# Reshaping a nanobody against a peptidoglycan binding-like domain

The surface this nanobody covers combines exposed loops with the sides of neighbouring helices, offering polar side chains, open backbone and aromatic rings. It belongs to a peptidoglycan binding-like domain-containing protein from Nostocales.

Target sequence: MSANVQTSQSLPTLQSGNTGEAVRYLQRILNCLSYGPVATDANFGPQTETAVKNFQSNYPPLAVDGVVGSQTWWQIVRVFADSSFCNNSAK

Starting nanobody: QVQLVESGGGLVQPRGSLRLSCAASGFTSSINNVSWYRQAPGKEREMVSTINNLNDSTNYSDSVKGRFTISRDNAKNTVYLHMNSLKPEDTAVYYCNARYGNKRPWGQGTQVTVSS

In silico complex, binder last:
């Protein structure tokens, strides 16, 4: 998995069984957006899948399939960018 | 006004049980997720558990998995944290936090102390 996947190319599709730093990045975002706690271990396991499905269920019309494809990624990135908690670390 | 109020903390013996409540009021739209956090003296606040308000799906940290259960009662606008098999390491101030639009309102916290 290339270290620059998130900077210049479309983000990879992630799902159960995938590993790598894109998975760790996803896990950190999910935790910050209150879909955790998920271990930030770069392994897309049941905990991560549950968190993704919970995110998808809150943002119709995303499919609630636990697969982070382009539509789910765009929504995650948009929600993360708009989150004052994630951007400010306010108590 | 939007408000979260924790209650149910106290002093408890090791291997004991305790139920915390997070009562929500003043919300004009749906709350998405409700999370419990805890902060022990000298440590950073850590997320313990989260429940999704739409489908009741739950996540737990590895340190509490199997011992704590998060649940909710929509009729009472209340989220519970059932804590079993308590250990001295669980001693902390417990906070609930909600995802409400792009905001994250917090409660004031409730102290849980597990005697050694």
């Amino acid at each position: 998995m290339s270290a620059n996947v998130q900077t210049s190319q479309s983000l990879p599709t992630l799902q159960s069984g995938n590993t790598g730093e894109a998975v760790r990045y996803l896990q950190r975002i999910l935790n910050c957006l209150s879909y955790g706690p998920v271990a930030t271990d770069a392994n897309f396991g049941p905990q991560t899948e549950t968190a993704v499905k919970n995110f998808q269920s809150n943002y119709p019309p995303l499919a609630v399939d636990g697969v982070v494809g382009s539509q789910t990624w765009w929504q995650i990135v948009r929600v993360f960018a708009d989150s004052s908690f994630c951007n400010n670390s306010a108590k | 006004q939007v408000q979260l109020v924790e209650s149910g903390g106290g002093l408890v013996q090791p291997r004991g049980s305790l139920r915390l409540s997070c009562a929500a009021s003043g919300f004009t739209s749906s709350i998405n997720n409700v999370s419990w956090y805890r902060q022990a003296p000298g440590k950073e606040r850590e997320m313990v558990s989260t429940i999704n308000n739409l489908n009741d799906s739950t996540n737990y940290s590895d340190s509490v998995k199997g011992r704590f259960t998060i649940s909710r009662d929509n009729a009472k606008n209340t989220v519970y944290l059932h804590m079993n098999s308590l250990k001295p390491e669980d001693t902390a101030v417990y906070y609930c936090n909600a995802r409400y639009g792009n905001k994250r309102p917090w409660g004031q916290g409730t102290q849980v102390t597990v005697s050694s």

Residues are numbered sequentially along each chain, not by an antibody scheme. All structures and outcomes here are computed, with each swap judged from a predicted complex rather than a measurement. Every step starts from the running best and is compared with it.

## Step 1: N to D at position 52

Q: What does N to D at position 52, in CDR2, do?

A: Predicted affinity decreases. The binder's N52 packs against target N54 and hydrogen-bonds to its backbone and to target S57. The variant has no reliable pose, perhaps because aspartate adds charge and cannot donate a side-chain hydrogen bond.

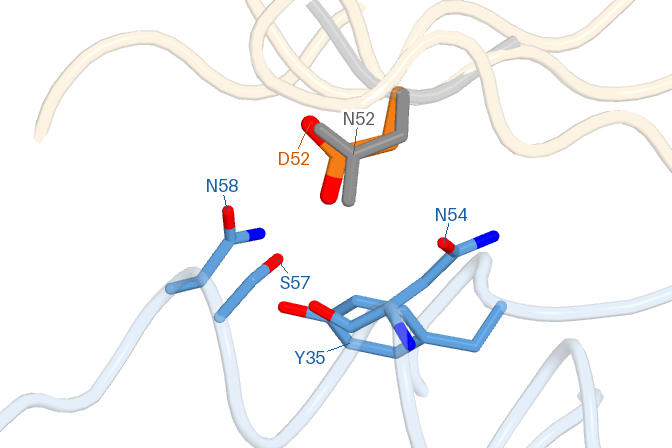
N to D at 52, overlaid on the earlier pose near target N54 and S57, with the old side chain gray, the new one orange and target residues blue. In every panel, a dashed line is a polar contact in that particular model; some don't hold up in repeat predictions, and the text doesn't count them.

## Step 2: S to G at position 35

Q: How does S to G at position 35, in CDR1, fare?

A: It lowers predicted affinity, and the binder's placement becomes uncertain. The serine only grazes target S34, so contacts explain little. It may support the nanobody's own structure.

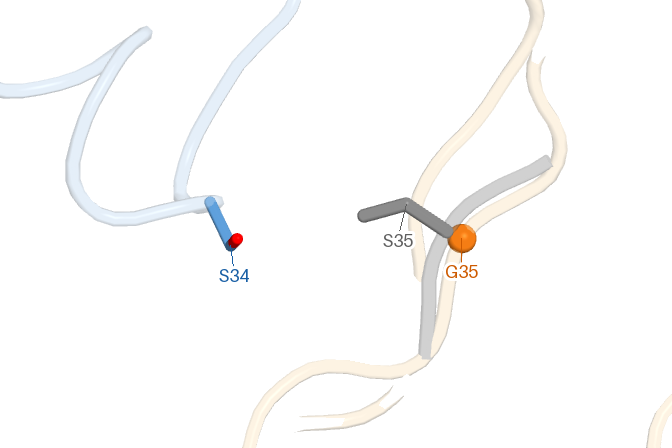
S to G at 35, overlaid on the earlier pose beside target S34.

## Step 3: T to S at 50, N to R at 59, R to K at 104

Q: What follows from T to S at position 50 and N to R at 59 in CDR2, plus R to K at 104 in CDR3?

A: Predicted affinity falls, with no dependable pose. The original residues all hydrogen-bond to target backbone: T50 at G36, N59 at Y35 and R104 at C32. Any of the swaps could disturb this network.

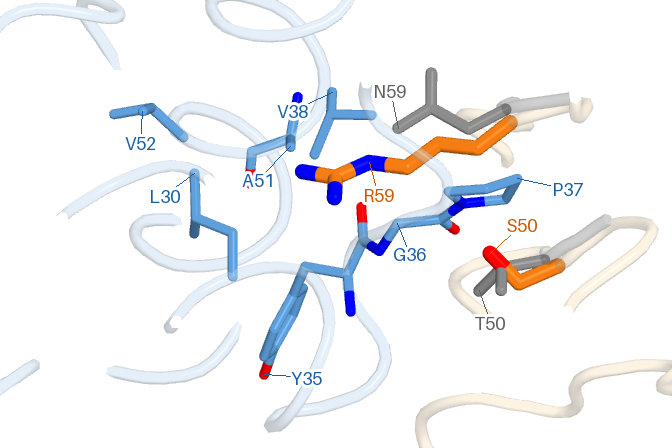
The swaps at 50 and 59, overlaid on the earlier pose near target Y35, G36 and P37.

## Step 4: N to E at 32, N to L at 102, R to K at 104

Q: What about N to E at position 32 in CDR1, with N to L at 102 and R to K at 104 in CDR3?

A: Predicted affinity holds about level, and the swaps are dropped. Position 32 trades packing on target N58 for a hydrogen bond to target Y59. Position 102 trades a backbone hydrogen bond with target S84 for packing on target D82. Lysine keeps arginine's contacts with target C32, S34 and F85, suggesting that another long, positive side chain can serve.

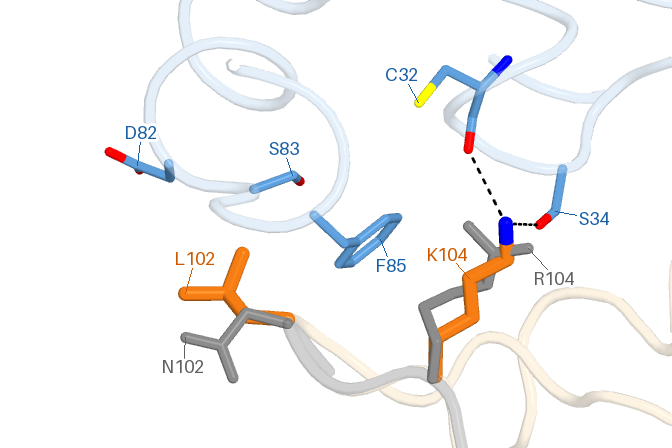
The swaps at 102 and 104 beside target C32, S34, D82 and F85.

## Step 5: N to F at 32, N to Y at 102, R to N at 104

Q: And N to F at position 32, N to Y at 102 and R to N at 104?

A: The trio decreases predicted affinity and gives no trustworthy pose. Asparagine may be too short to bridge target C32, S34 and F85, though either new ring could also be responsible.

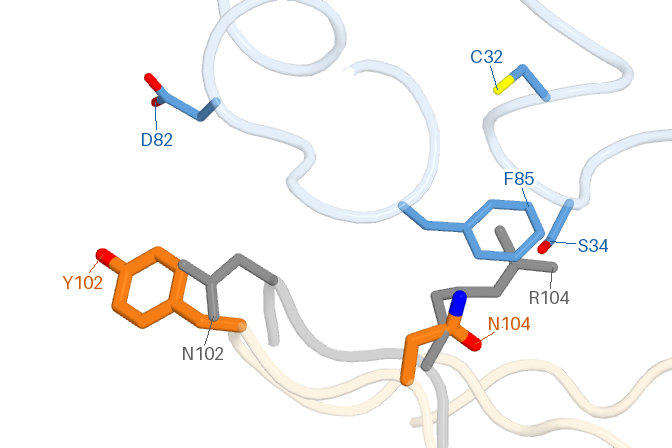
The swaps at 102 and 104, overlaid on the earlier pose near target C32, S34, D82 and F85.

## Step 6: N to R at position 33

Q: What happens with N to R at position 33, in CDR1?

A: Predicted affinity goes down. The binder's N33 hydrogen-bonds to the backbone of target S34 and rests against target Y35. Arginine yields no clear pose and may be too long for this spot.

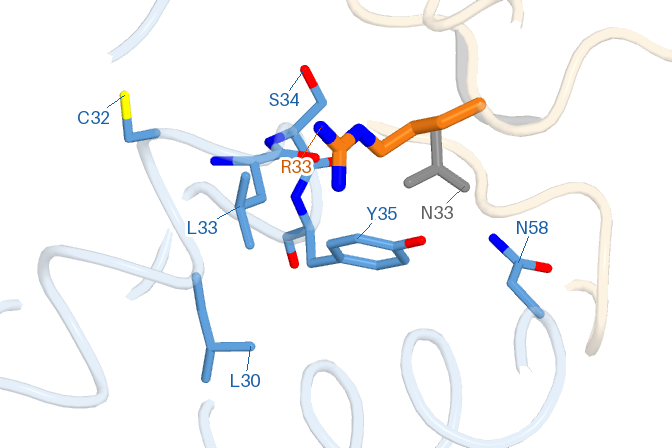
N to R at 33, overlaid on the earlier pose near target S34 and Y35.

## Step 7: N to R at 52, S to Y at 57, R to E at 99

Q: How do N to R at position 52 and S to Y at 57 in CDR2 combine with R to E at 99 in CDR3?

A: They reduce predicted affinity, leaving the pose unresolved. Larger side chains replace both N52 and S57, which hydrogen-bond to target N54. The charge also reverses at 99, which skims target L33 and Y35. These effects cannot be separated.

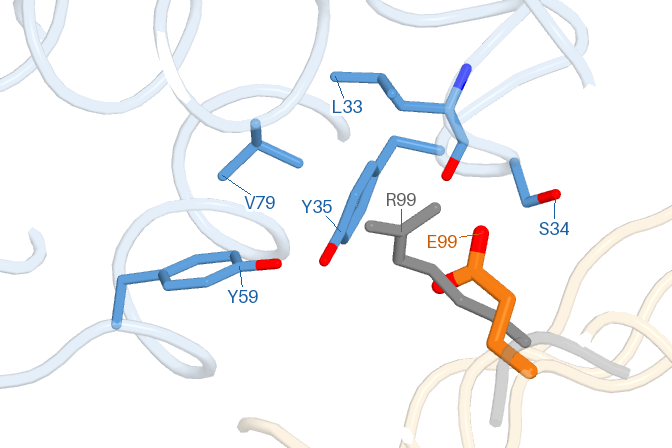
R to E at 99, overlaid on the earlier pose near target L33, Y35, Y59 and V79.

## Step 8: N to Q at position 32

Q: What does N to Q at position 32 bring?

A: Predicted affinity increases greatly, making this the running best. Glutamine packs on target N58, as asparagine does. Elsewhere, the binder's R99 settles against target Y35, while its N52 loses the bond to target S57. The longer amide may seat CDR1 better, but contacts hardly explain so large a gain.

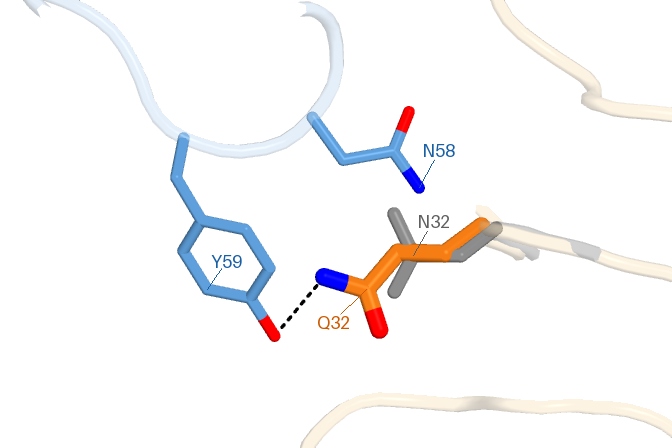
N to Q at 32 beside target N58 and Y59.

## Step 9: Q to E at position 32

Q: What about Q to E at that same position 32?

A: Predicted affinity decreases. Glutamate only brushes target N58, and the binder's R99 shifts from target Y35 to L33. Since the shapes are so similar, the site probably prefers a neutral amide to a negative charge.

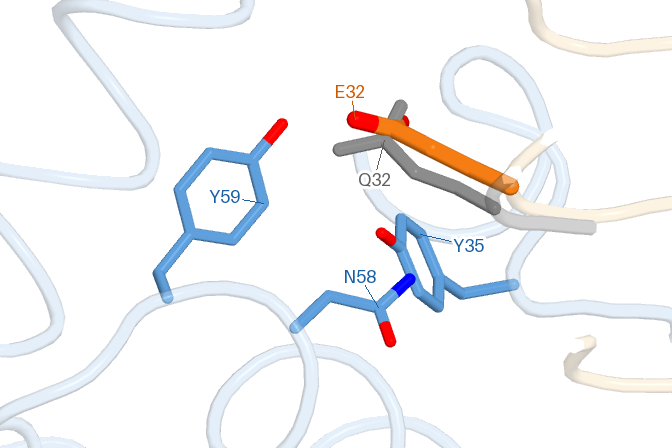
Q to E at 32 beside target Y35, N58 and Y59.

## Step 10: S to D at 35, N to M at 52, L to D at 54

Q: What comes of S to D at position 35 in CDR1, with N to M at 52 and L to D at 54 in CDR2?

A: Predicted affinity drops steeply, and no convincing pose emerges. Methionine cannot reproduce N52's hydrogen bonds, now to target N54 and N58. The aspartates also bring charge near target S34 and N58, so the cause is unclear.

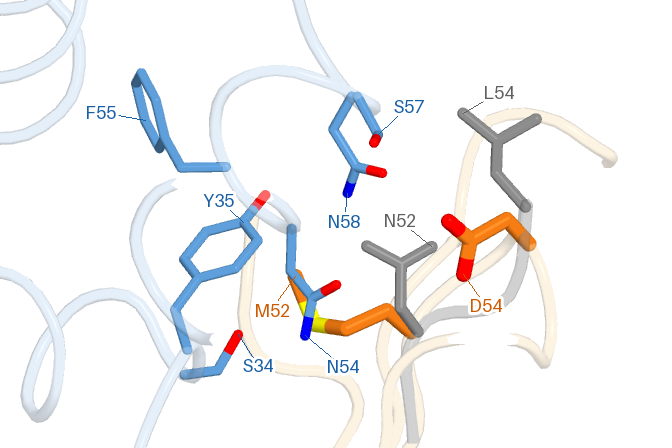
The swaps at 52 and 54, overlaid on the earlier pose near target N54, S57 and N58.

## Step 11: S to T at position 57

Q: How does S to T at position 57 play out?

A: Predicted affinity is essentially unchanged, so the running best stays. Threonine, with its extra methyl, packs on target N54 where serine hydrogen-bonds. The binder's N33 and N52 gain bonds to target N58 and S57 respectively, but its Q32 loses packing on target N58. The changes seem to cancel.

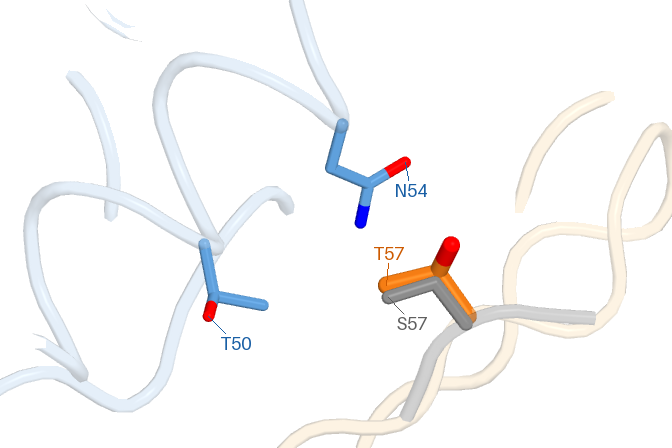
S to T at 57 beside target T50 and N54.

## Step 12: R to W at position 104

Q: What is the effect of R to W at position 104?

A: A large decrease in predicted affinity, with no credible pose. Arginine hydrogen-bonds to the backbone of target C32 while lying against target F85. A rigid, uncharged ring probably cannot do both, unlike the lysine in step 4.

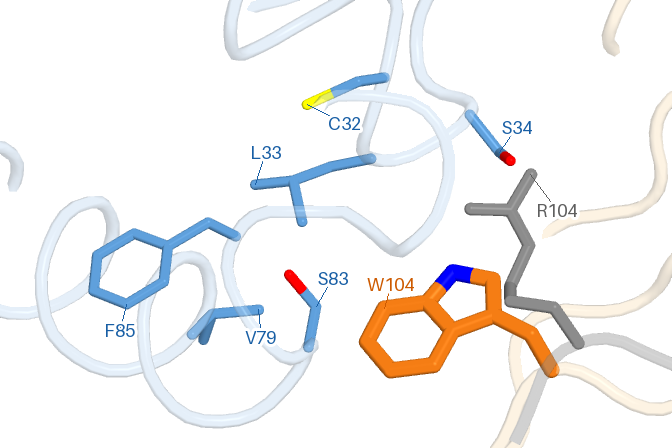
R to W at 104 near target C32, S34 and F85.

## Step 13: N to I at 53, S to T at 57, R to L at 99

Q: What do N to I at position 53 in CDR2, S to T at 57 and R to L at 99 do together?

A: Predicted affinity increases, and all three join the running best. Arginine at 99 packs on target Y35, whereas leucine reaches S34 and F85 too. Position 53 makes no lasting target contact before or after, and T57 again packs on target N54. The bonds gained in step 11 return, and binder N102 bonds to target D82's backbone, although binder N59 loses its bond to Y35 and W106 leaves F85.

A hydrophobic side chain between aromatic rings is a plausible reason for the gain, but leucine is never tested alone.

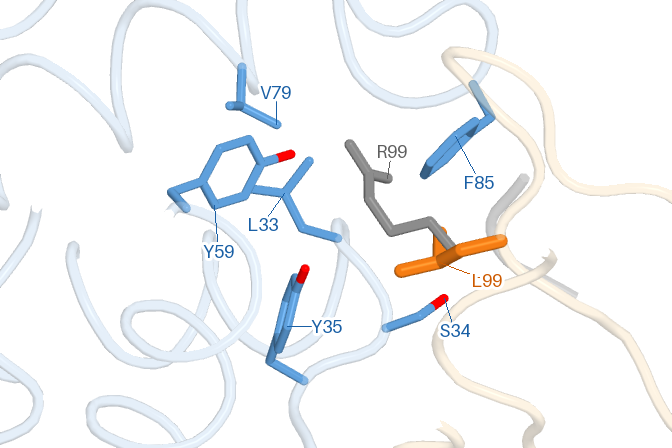
R to L at 99 among target S34, Y35 and F85.

## Step 14: N to K at position 59

Q: Where does N to K at position 59 lead?

A: Predicted affinity falls sharply, and the pose becomes unreliable. The binder's N59 packs on target G36. A long, positive side chain may not fit there, consistent with the arginine in step 3.

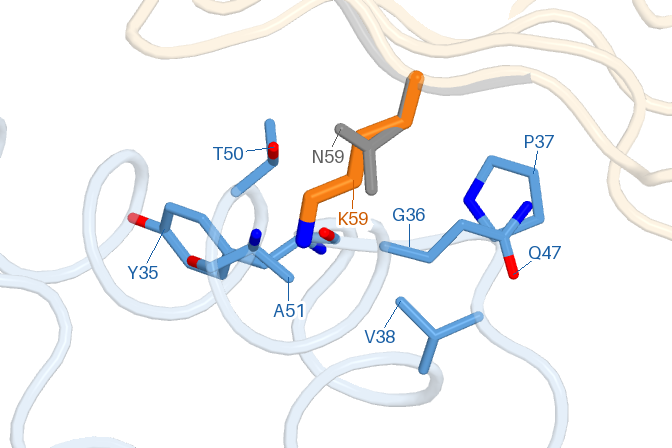
N to K at 59, overlaid on the earlier pose near target G36, P37 and T50.

## Step 15: L to N at position 54

Q: What does L to N at position 54 change?

A: Predicted affinity rises, and the swap is carried forward. Leucine by now only grazes target S57 and N58, and asparagine only grazes N58. The binder's N59 also loses its packing on target G36. Contacts do not explain the gain, though a polar residue may suit this exposed edge.

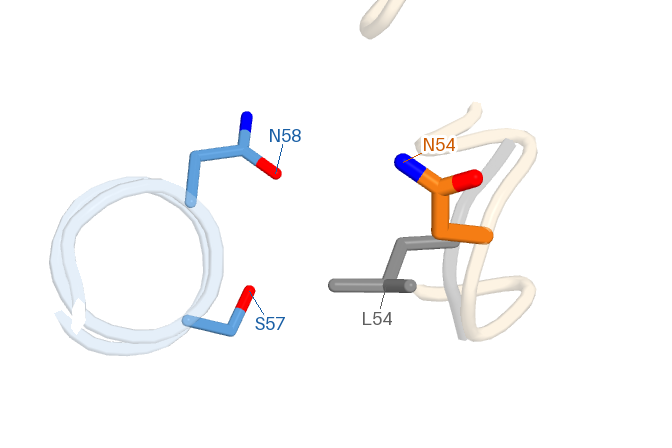
L to N at 54 beside target S57 and N58.

## Step 16: N to W at 52, N to K at 54, N to Y at 55

Q: What happens in CDR2 with N to W at position 52, N to K at 54 and N to Y at 55?

A: Predicted affinity decreases greatly. At 52, hydrogen bonds to target N54, S57 and N58 give way to packing alone. Tyrosine at 55 likewise packs on target S57 instead of bonding, and lysine at 54 finds no stable partner. The binder's Q32 and N33 lose contacts too. Bulk seems a poor substitute for hydrogen bonds on this helix.

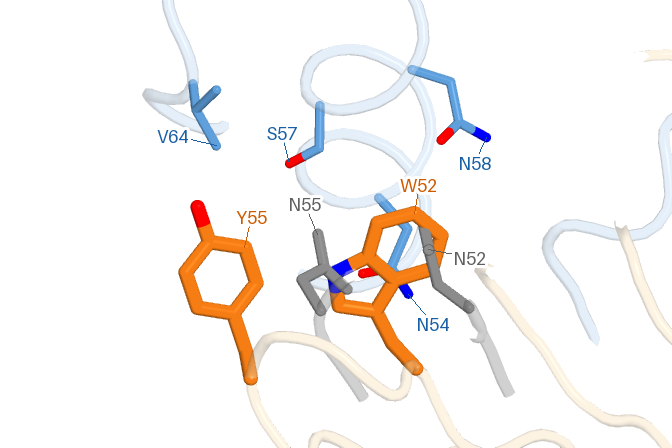
The swaps at 52 and 55 beside target N54, S57 and N58.

## Step 17: N to S at position 59

Q: How does N to S at position 59 compare?

A: Predicted affinity stays about the same, and asparagine is retained. It now packs on target T50, which serine only skims, along with target Y35, G36 and P37. Small size may matter more here than any particular contact.

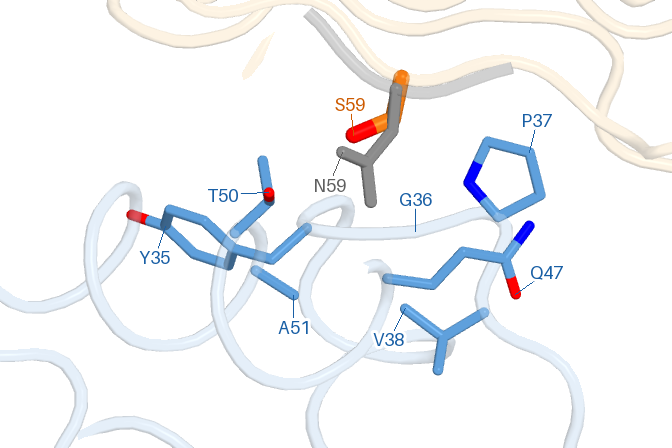
N to S at 59 near target Y35, G36, P37 and T50.

## Step 18: S to A at position 35

Q: What results from S to A at position 35?

A: Predicted affinity plunges. The faint contact with target S34 disappears. Farther away, binder N52 loses packing on target N54, and binder N102 loses backbone bonds to target D82 and S84. Together with step 2, this suggests that the hydroxyl helps hold the binding loops in place.

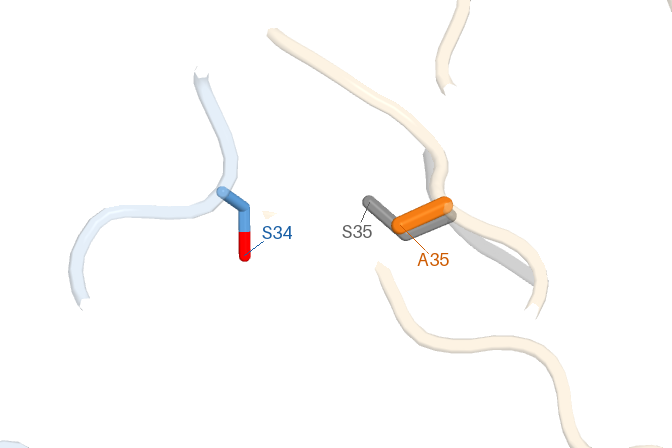
S to A at 35 beside target S34.

## What this target wants

The best design overall comes from step 15, with far higher predicted affinity than the start and a confidently modelled interface. It carries N to Q at 32, N to I at 53, L to N at 54, S to T at 57 and R to L at 99.

Final nanobody: QVQLVESGGGLVQPRGSLRLSCAASGFTSSIQNVSWYRQAPGKEREMVSTININNDTTNYSDSVKGRFTISRDNAKNTVYLHMNSLKPEDTAVYYCNALYGNKRPWGQGTQVTVSS

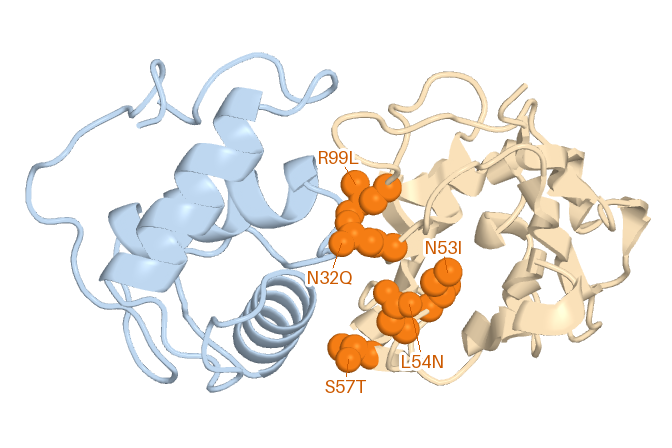
The final complex, with the target pale blue, the binder pale orange and the changed side chains as orange spheres.

Against the target helix bearing N54, S57 and N58, the predictions favor neutral polar side chains: Q32, N33, N52 and N55 on the binder, with N54 at the edge and serine or threonine at 57.

Around target S34, Y35 and F85, they favor a long, positive residue at 104 that reaches C32's backbone and, more tentatively, leucine at 99. The binder's N102 bonds to target D82 and S84. Its M47, T50 and S61 cover target G36 and P37 and its Y60 bonds to target Q47, though none of these is varied alone.

The predictions also favor keeping serine at binder position 35, despite its slight contact, and a small polar residue at 59. They argue against negative charge at 32 or 52, arginine at 33, lysine at 59, tryptophan at 104, and trading CDR2's hydrogen bonds for bulk.